Designing an antibody against a blue copper domain protein

How does an antibody grip a surface where acidic side chains lie among small hydrophobic groups and exposed backbone? Charges and backbone groups give up water when they are covered, and generally need new partners in return. That is the problem posed by this site on a blue (type 1) copper domain-containing protein from Actinomycetota.

Target sequence: MQRSTKVTLAAVLFSSVLAACGGSSASESVVIPDTVGLEVHAVSGLKFDASSYTATAGDIEVAYVNEDSIRHTLVVVEGDTKVGSFELKVNKSGDVDLGTINLPAGNYVLLCTVPGHQNMKADLTVK

Starting antibody Fv: VH: QVQLVQSGAEVKKPGASVKVSCKASGYTFTLYLMHWVRQAPGQGLEWMGYIDPESGNTKYNEKFKGKATMTSDTSASTAYMELSSLRSDDTAVYYCARSRKTRPTFTYWGQGTTVTVSS VL: DIVMTQSPSTLSASVGDRVTITCKASQSIRSKLAWYQQKPGKAPKLLISDASIRRSGVPSRFSGSGSGTEFTLTISSLQPDDFATYFCQQYESLPLTFGQGTKLEIK

Co-folded model of the target and the binder:
Amino acid sequence: MQRSTKVTLAAVLFSSVLAACGGSSASESVVIPDTVGLEVHAVSGLKFDASSYTATAGDIEVAYVNEDSIRHTLVVVEGDTKVGSFELKVNKSGDVDLGTINLPAGNYVLLCTVPGHQNMKADLTVK
Amino acid sequence: QVQLVQSGAEVKKPGASVKVSCKASGYTFTLYLMHWVRQAPGQGLEWMGYIDPESGNTKYNEKFKGKATMTSDTSASTAYMELSSLRSDDTAVYYCARSRKTRPTFTYWGQGTTVTVSS
Amino acid sequence: DIVMTQSPSTLSASVGDRVTITCKASQSIRSKLAWYQQKPGKAPKLLISDASIRRSGVPSRFSGSGSGTEFTLTISSLQPDDFATYFCQQYESLPLTFGQGTKLEIK
């Protein structure tokens, strides 16, 4: 059951949708559920916000947050094999993507798959 | 549902010690840090330190080094904080709070333990 | 240690008001800033992390902004449930430090 839900961080959206009424810019609200078991941030320098992460085995809710200005992805790898179809994508600063991955206990790697980002990785220990 | 349940209120005399417990449930205890935060009456919040229950490693706010000792019992999913050589200005509410190992923000808190030091 | 200074210390406001609370760090904390709400006799509740990310179950009238050294928490239309004390917290470096608090009182 790998599904992702894209939640855009509240960057101040410019007023292009304000139309003729002269209202204010609307920003999308960003909410990270408290049930998230793994929260990963892409940061400047083509890296994640930590070199290692932990999660509880089973269905893991994952939040991916973009603190960088360019797009990033997040996949889970076991050995040389990508786990299922799980992929989270964030395109601009402030983007949040949500998804769920089922992982048995084990050692995994988090990777960004954007070309040129091949050193953007971190360890994931699932217990 | 994550819960942190702390031991009950304590009244102590100056010079005594107190050990506050924080029993965790609803998550894998060793995957998160347990922090202690104090709040003196009518005052703000002060971070005291944390323990990593997986390794037993601790980090203390320098202000509380020698005053506070943080331990945990992984088989009981319980964190402890002992305060030694109590003084009247140790009177406060003491909270345990859980964080991810990578992001020390506090989504889940214990209910607080009031420690009163009076002669 | 990074000193967090909140202003104002006390704020009187009416239901329906827009209020803003500020938090200033003594050095850059990037966006490693959280906001908490605390009601008397209760533990703090996390409202905002990363300066601007609202947490689950927090009403949409709460928003945070800022980076570097200056941060704001805004309540767009004050409700009776919002009268509480608010704290900012930096988590750029240890020791973790909180602002001194802002008590939001009913006018």
């Amino acid at each position: 059951m790998q599904r992702s839900t894209k939640v855009t961080l509240a960057a101040v959206l410019f007023s292009s949708v304000l139309a003729a009424c002269g209202g204010s810019s609307a920003s999308e609200s960003v909410v990270i559920p408290d049930t998230v078991g793994l929260e990963v941030h892409a940061v400047s320098g083509l890296k994640f916000d930590a070199s290692s992460y932990t999660a509880t085995a089973g269905d893991i809710e994952v939040a991916y947050v973009n603190e960088d200005s360019i797009r990033h992805t997040l996949v889970v790898v076991e050995g040389d094999t990508k786990v299922g179809s799980f992929e989270l994508k964030v395109n601009k600063s402030g983007d949040v993507d949500l998804g769920t991955i089922n992982l048995p206990a084990g050692n995994y790697v988090l990777l960004c798959t954007v070309p040129g980002h091949q050193n953007m990785k971190a360890d994931l220990t699932v217990k | 549902q994550v819960q942190l349940v702390q031991s009950g209120a304590e009244v102590k005399k100056p010079g005594a010690s107190v050990k506050v417990s924080c029993k965790a449930s609803g998550y894998t205890f060793t995957l998160y840090l347990m922090h202690w935060v104090r709040q003196a009456p009518g005052q703000g919040l002060e971070w005291m330190g944390y323990i990593d229950p997986e390794s037993g490693n601790t980090k203390y706010n320098e202000k509380f080094k020698g005053k506070a000792t943080m331990t945990s019992d992984t088989s009981a999913s319980t964190a402890y904080m002992e305060l030694s050589s109590l003084r009247s200005d140790d009177t406060a509410v003491y909270y345990c709070a859980r964080s991810r190992k990578t992001r020390p923000t506090f989504t889940y808190w214990g209910q607080g333990t009031t420690v009163t030091v009076s002669s | 240690d990074i000193v967090m200074t909140q202003s104002p210390s006390t704020l009187s406001a009416s239901v329906g008001d827009r209020v803003t609370i500020t938090c200033k760090a003594s050095q850059s904390i990037r966006s490693k800033l959280a906001w908490y709400q605390q009601k008397p006799g209760k533990a703090p509740k996390l409202l905002i992390s990363d300066a601007s990310i609202r947490r689950s179950g927090v009403p949409s009238r709460f928003s945070g902004s800022g980076s570097g050294t200056e941060f704001t928490l805004t309540i767009s239309s004050l409700q009776p449930d919002d009268f509480a004390t608010y704290f900012c917290q930096q988590y750029e470096s240890l020791p973790l430090t909180f602002g001194q608090g802002t008590k939001l009182e009913i006018k």

The structures, and each verdict on whether a swap strengthens, weakens or maintains binding, are computed rather than measured. Binder residues carry a VH or VL label, and unlabelled residues belong to the target. Numbering runs sequentially along each chain, without an antibody scheme. Each candidate is built on the best design so far, called the working design.

Candidate 1. VH R103K changes a CDR-H3 arginine that forms salt bridges with target D49 and E67, lies against E39 and H41, and hydrogen bonds to H41. The swap is predicted to diminish binding sharply and is dropped. No reliable bound structure emerges. Lysine keeps the charge, so in this setting arginine's reach and broad hydrogen-bonding head may matter too.

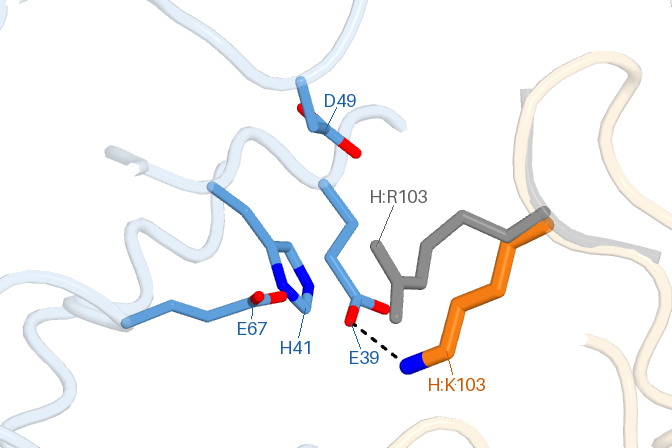
VH R103K, with the old side chain in gray, the new one in orange, and target E39, H41, D49 and E67 in blue. Throughout, dashed lines are the polar contacts of just the one model drawn; the text goes by what most predictions agree on, which may be fewer bonds.

Candidate 2. VH E54Y, VH R100F, VL R54S and VL R55L arrive together. VH E54 pairs with K127, while VH R100 pairs with E39 and hydrogen bonds to the V36 and G37 backbone. VL R54 hydrogen bonds to S29, V30 and I32, and VL R55 touches I32 and pairs with E39. The candidate comes out far behind in the prediction. Its placement is uncertain, and although removing charge partners is a plausible cause, no single swap can be blamed.

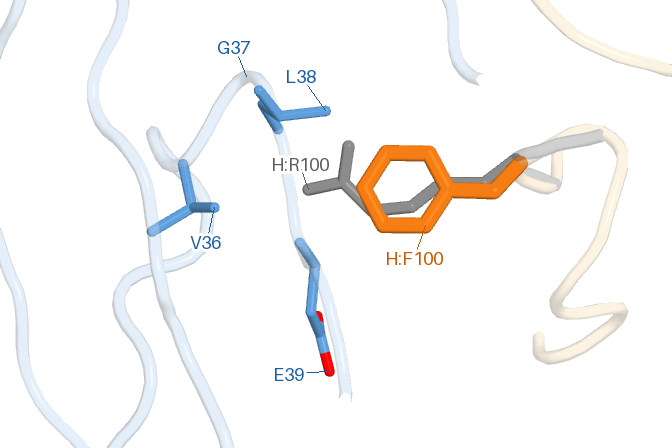
VH R100F, overlaid on the earlier design's pose, beside target V36, G37, L38 and E39.

Candidate 3. VH T28V replaces a CDR-H1 threonine that hydrogen bonds to T56. Predicted binding is essentially unchanged, so the working design stays. Valine rests against T56, while VL R54 loses its backbone bond to V30. The threonine hydroxyl appears dispensable.

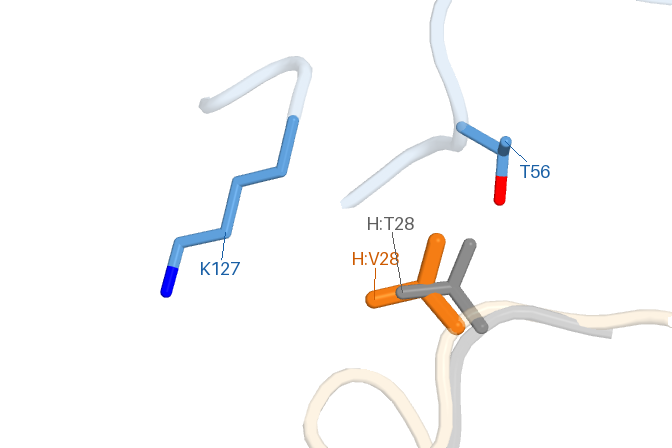
VH T28V beside target T56 and K127.

Candidate 4. VL R55S shortens the CDR-L2 arginine that leans on I32 and forms a salt bridge with E39. This is expected to reduce affinity greatly. The complex cannot be modelled with confidence, but serine presumably supplies neither the length to cover I32 nor the charge to balance E39.

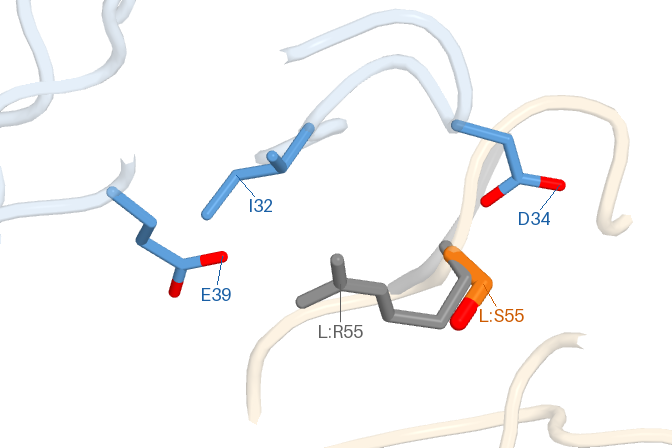
VL R55S, superimposed on the earlier design's pose, with target I32, D34 and E39.

Candidate 5. VH R103L puts leucine where arginine contacts E39 and H41 and pairs with D49 and E67. The predicted effect is strongly negative. There is no dependable structure to inspect, though a hydrocarbon side chain would probably leave these acids poorly compensated.

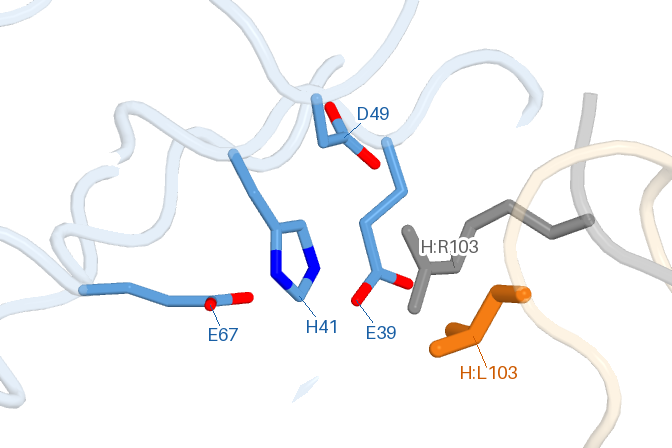
VH R103L among target E39, H41, D49 and E67.

Candidate 6. This one combines VH T28V, VH L31I, VH R100I and VL R54L. In that order, the old residues touch T56, the T54 to T56 strand, the patch of V36, G37 and E39, and the loop residues S29, V30 and I32. The combination underperforms badly in silico, with no clear binding geometry. VH T28V is neutral alone, so suspicion falls on the other swaps or their interplay.

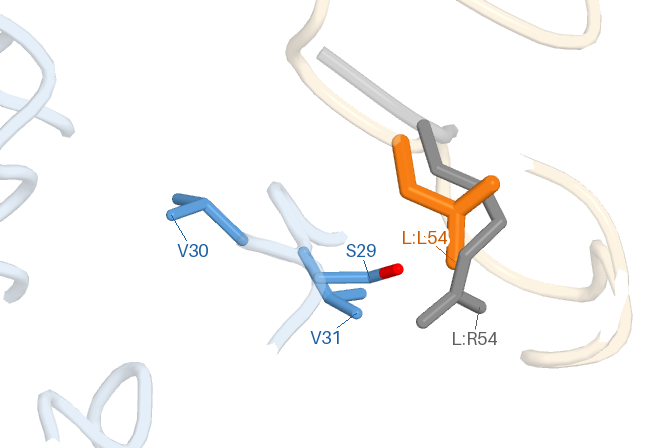
VL R54L next to target S29, V30 and V31.

Candidate 7. VL S56G removes the side chain of a CDR-L2 serine that touches P33 and shares a backbone hydrogen bond with I32. The swap is predicted to boost binding greatly and enters the working design. Glycine keeps the I32 bond and gives up the P33 contact, while VL R54 now settles against V31. A smaller, more flexible residue may let the loops fit together more comfortably.

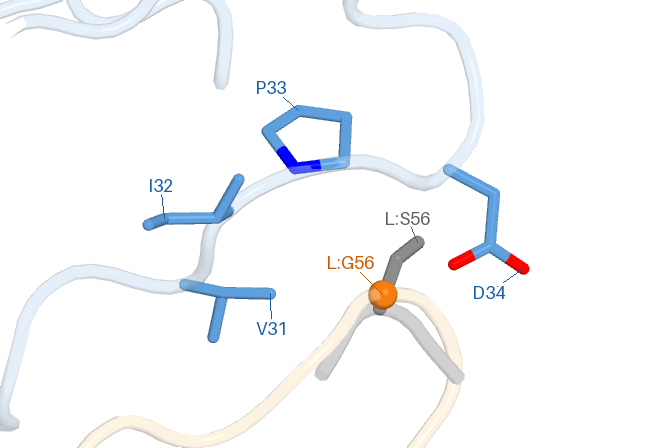
VL S56G alongside target V31, I32, P33 and D34.

Candidate 8. The swaps are VH R100E, VH R103L, VH T107R and VL G56V. Beforehand, VH R100 pairs with E39, VH R103 pairs with D49 and E67, VH T107 touches D34, and VL G56 bonds to the I32 backbone. The prediction puts this candidate far behind, without a trustworthy pose. Glutamate may repel E39 and valine may crowd the loop, and VH R103L has already proved costly alone.

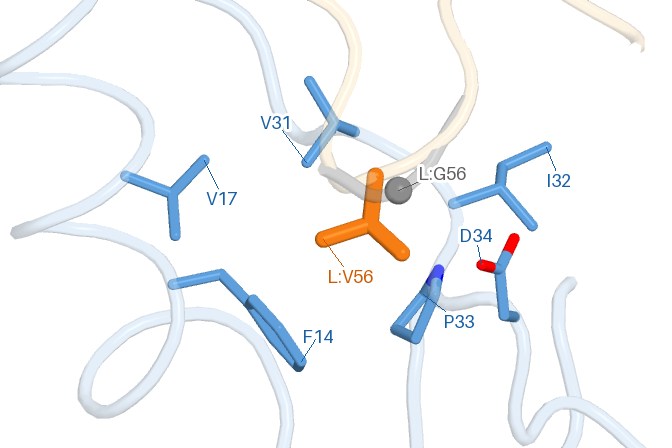
VL G56V with nearby target residues, including V31, I32, P33 and D34.

Candidate 9. VH L31Y enlarges a CDR-H1 leucine that nestles against T54, A55 and K127 and bonds to T54 through its backbone. The predicted effect is negative, and leucine stays. Tyrosine touches the same residues, but the VH E54 salt bridge to K127 disappears, as do the hydrogen bonds from VH T28 to T56 and VH R100 to G37. The ring may push neighbouring contacts out of alignment.

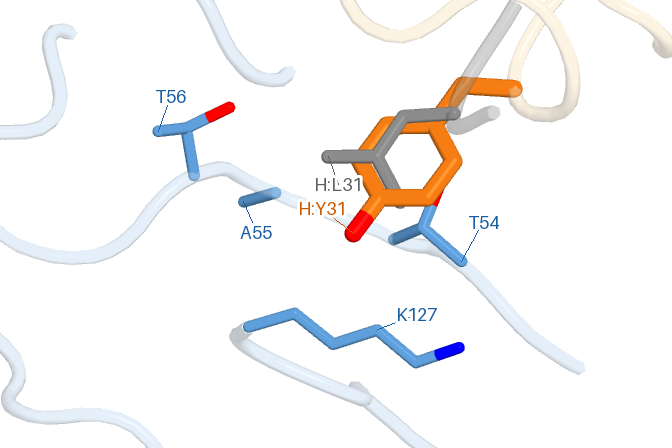
VH L31Y against target T54, A55, T56 and K127.

Candidate 10. VH T28N exchanges the threonine that hydrogen bonds to T56 for asparagine. It comes out ahead in the prediction and is carried forward. Asparagine only grazes T56 and K127. Elsewhere, VH R103 gains packing and a salt bridge with E39, while VH L31 loses its backbone bond to T54. The local contacts do not explain the gain, which may reflect a small shift of the whole interface.

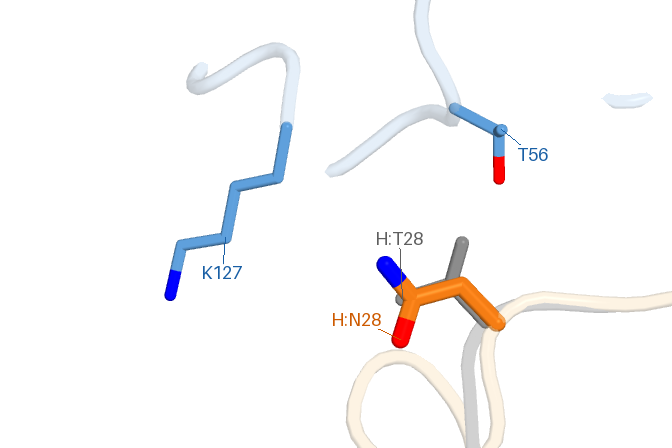
VH T28N near target T56 and K127.

Candidate 11. VH L31K places a positive charge where leucine covers T54, A55 and T56. Affinity is expected to fall steeply. No convincing complex results, but lysine may fit this strand less well and be repelled by nearby K127.

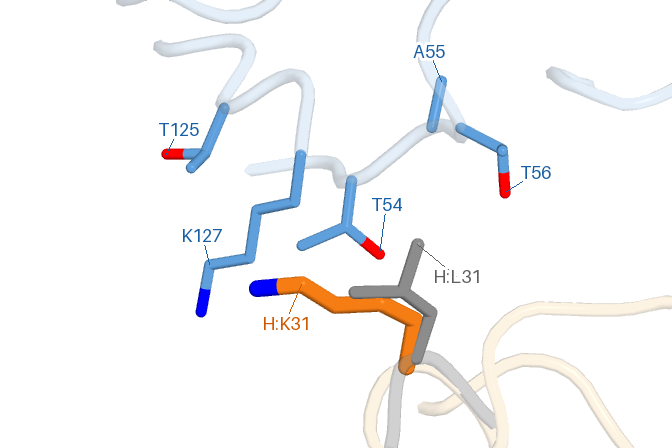
VH L31K, placed on the earlier design's pose, with target T54, A55, T56, T125 and K127.

Candidate 12. VH E54H replaces the CDR-H2 glutamate that pairs with K127. It underperforms by a wide margin in silico. Histidine hardly reaches K127, and VH Y108 loses a hydrogen bond to the D34 backbone. Removing negative charge near the lysine, or accommodating a ring there, may unsettle the fit.

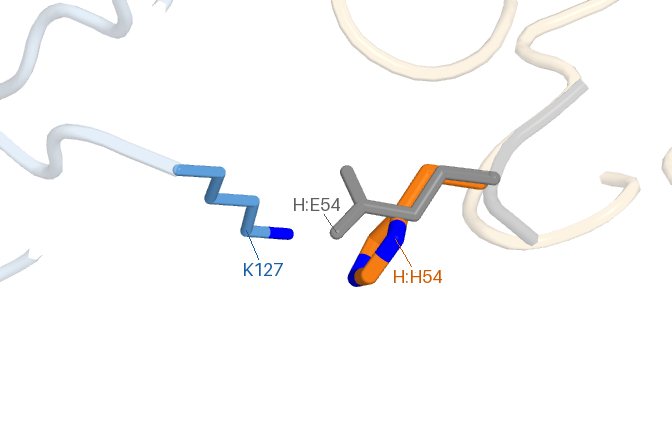
VH E54H beside target K127.

Candidate 13. VH N28T, VH L31D, VH R103T and VH T107N are made at once. VH N28 skims T56 and K127, VH L31 covers T54 to T56, VH R103 engages E39, H41, D49 and E67, and VH T107 touches D34. The set is predicted to diminish binding severely. VH D31 hydrogen bonds to T54 and pairs with K127, but VH E54 loses its own bridge to that lysine. VH T103 makes no salt bridges, VH N107 finds no stable contact, and VH R100 lets go of V36. New hydrogen bonds from VH R100 to E39 and VH T102 to D49 apparently cannot offset the losses.

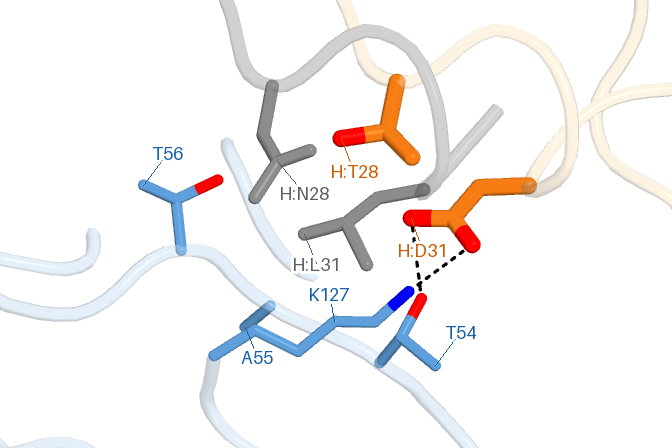
VH L31D and VH N28T with target T54, A55, T56 and K127.

Candidate 14. VH E54D, VH R100F, VH R103K and VL R54H are combined. VH E54 pairs with K127, VH R100 holds V36, G37 and E39, VH R103 engages E39, H41, D49 and E67, and VL R54 touches V31 and bonds to the I32 backbone. The candidate outperforms the working design in silico and replaces it. VH F100 lies across V36, G37 and E39, VH K103 bridges only to E39, and VH D54 just brushes K127. VL H54 preserves the V31 and I32 contacts, and VH Y108 gains packing against D34. Better packing may outweigh the lost polar contacts, but no swap can be credited individually. VH R103K alone and VH R100F in other company both fare poorly, so context seems to matter.

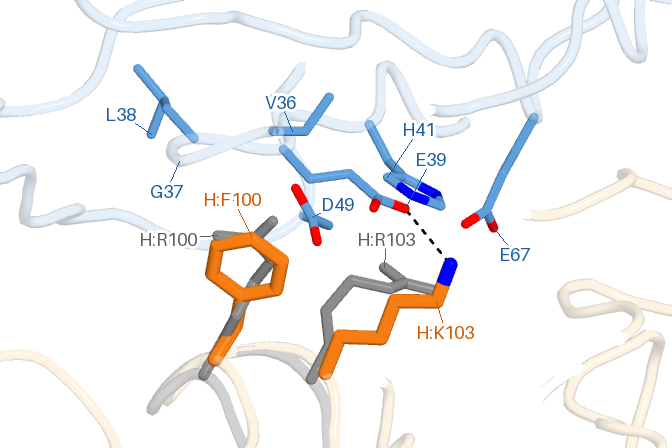
VH R100F and VH R103K with target V36 to E39, H41, D49 and E67.

Candidate 15. VH L31E accompanies the reversions VH D54E, VL H54R and VL G56S. VH L31 covers T54 to T56 and K127, VH D54 sits at the edge of K127, and VL H54 and VL G56 bond to the I32 backbone. The predicted effect is large and negative, so none is kept. VH E31 hydrogen bonds to T56, VH E54 regains its K127 bridge, and VL R54 and VL S56 recover V30 and P33 contacts. However, VL R55 loses its salt bridge to E39. That loss, reduced strand packing and the removal of glycine could all contribute.

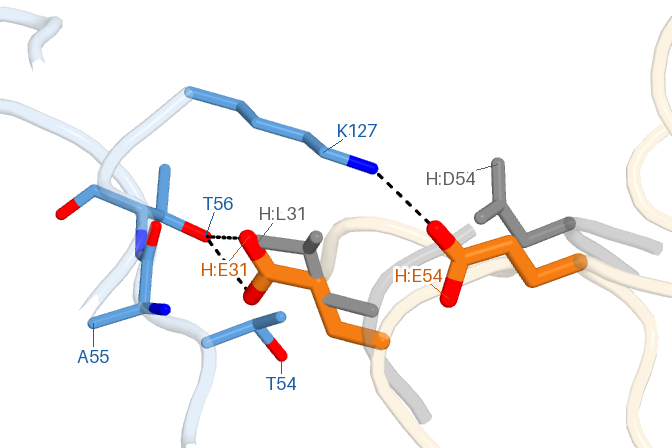
VH L31E and VH D54E near target T54, A55, T56 and K127.

The best design is candidate 14, which comes out far ahead of the start in the prediction and has a confidently modelled interface. It carries VH T28N, VH E54D, VH R100F, VH R103K, VL R54H and VL S56G.

Final design: VH: QVQLVQSGAEVKKPGASVKVSCKASGYNFTLYLMHWVRQAPGQGLEWMGYIDPDSGNTKYNEKFKGKATMTSDTSASTAYMELSSLRSDDTAVYYCARSFKTKPTFTYWGQGTTVTVSS VL: DIVMTQSPSTLSASVGDRVTITCKASQSIRSKLAWYQQKPGKAPKLLISDASIHRGGVPSRFSGSGSGTEFTLTISSLQPDDFATYFCQQYESLPLTFGQGTKLEIK

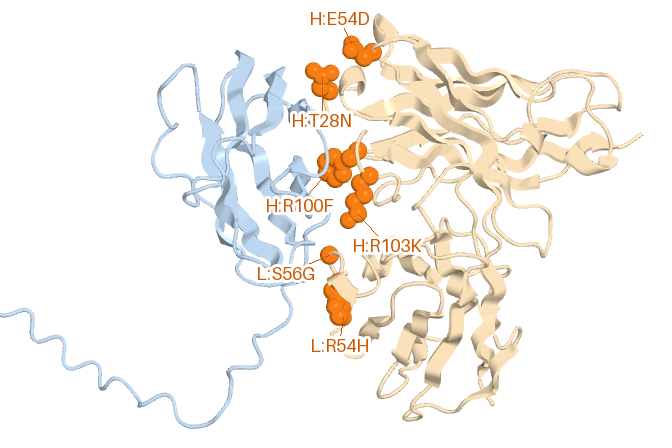
The final complex, with the target in pale blue, the binder in pale orange, and side chains that differ from the start as orange spheres.

What does this target want from a binder? The predictions favor positive charge facing its acidic patch, with VL R55 and VH K103 at E39 and VL K32 at E67. VH 103 needs a basic side chain, and lysine serves only in the final combination. In that same combination, phenylalanine at VH 100 covers V36, G37 and E39.

Along the target loop around I32, they favor backbone pairing through VL 54 and VL 56, with glycine at VL 56 giving the largest predicted gain from a single swap. On the T54 to T56 strand, they prefer leucine at VH 31 and asparagine at VH 28, with an acidic VH 54 near K127, although a firm salt bridge there seems optional.

The predictions argue against neutral residues at VL 55 or VH 103, bulky or charged ones at VH 31, and histidine at VH 54. They also favor judging the interface as a whole, since a design can gain a hydrogen bond or salt bridge and still fall behind.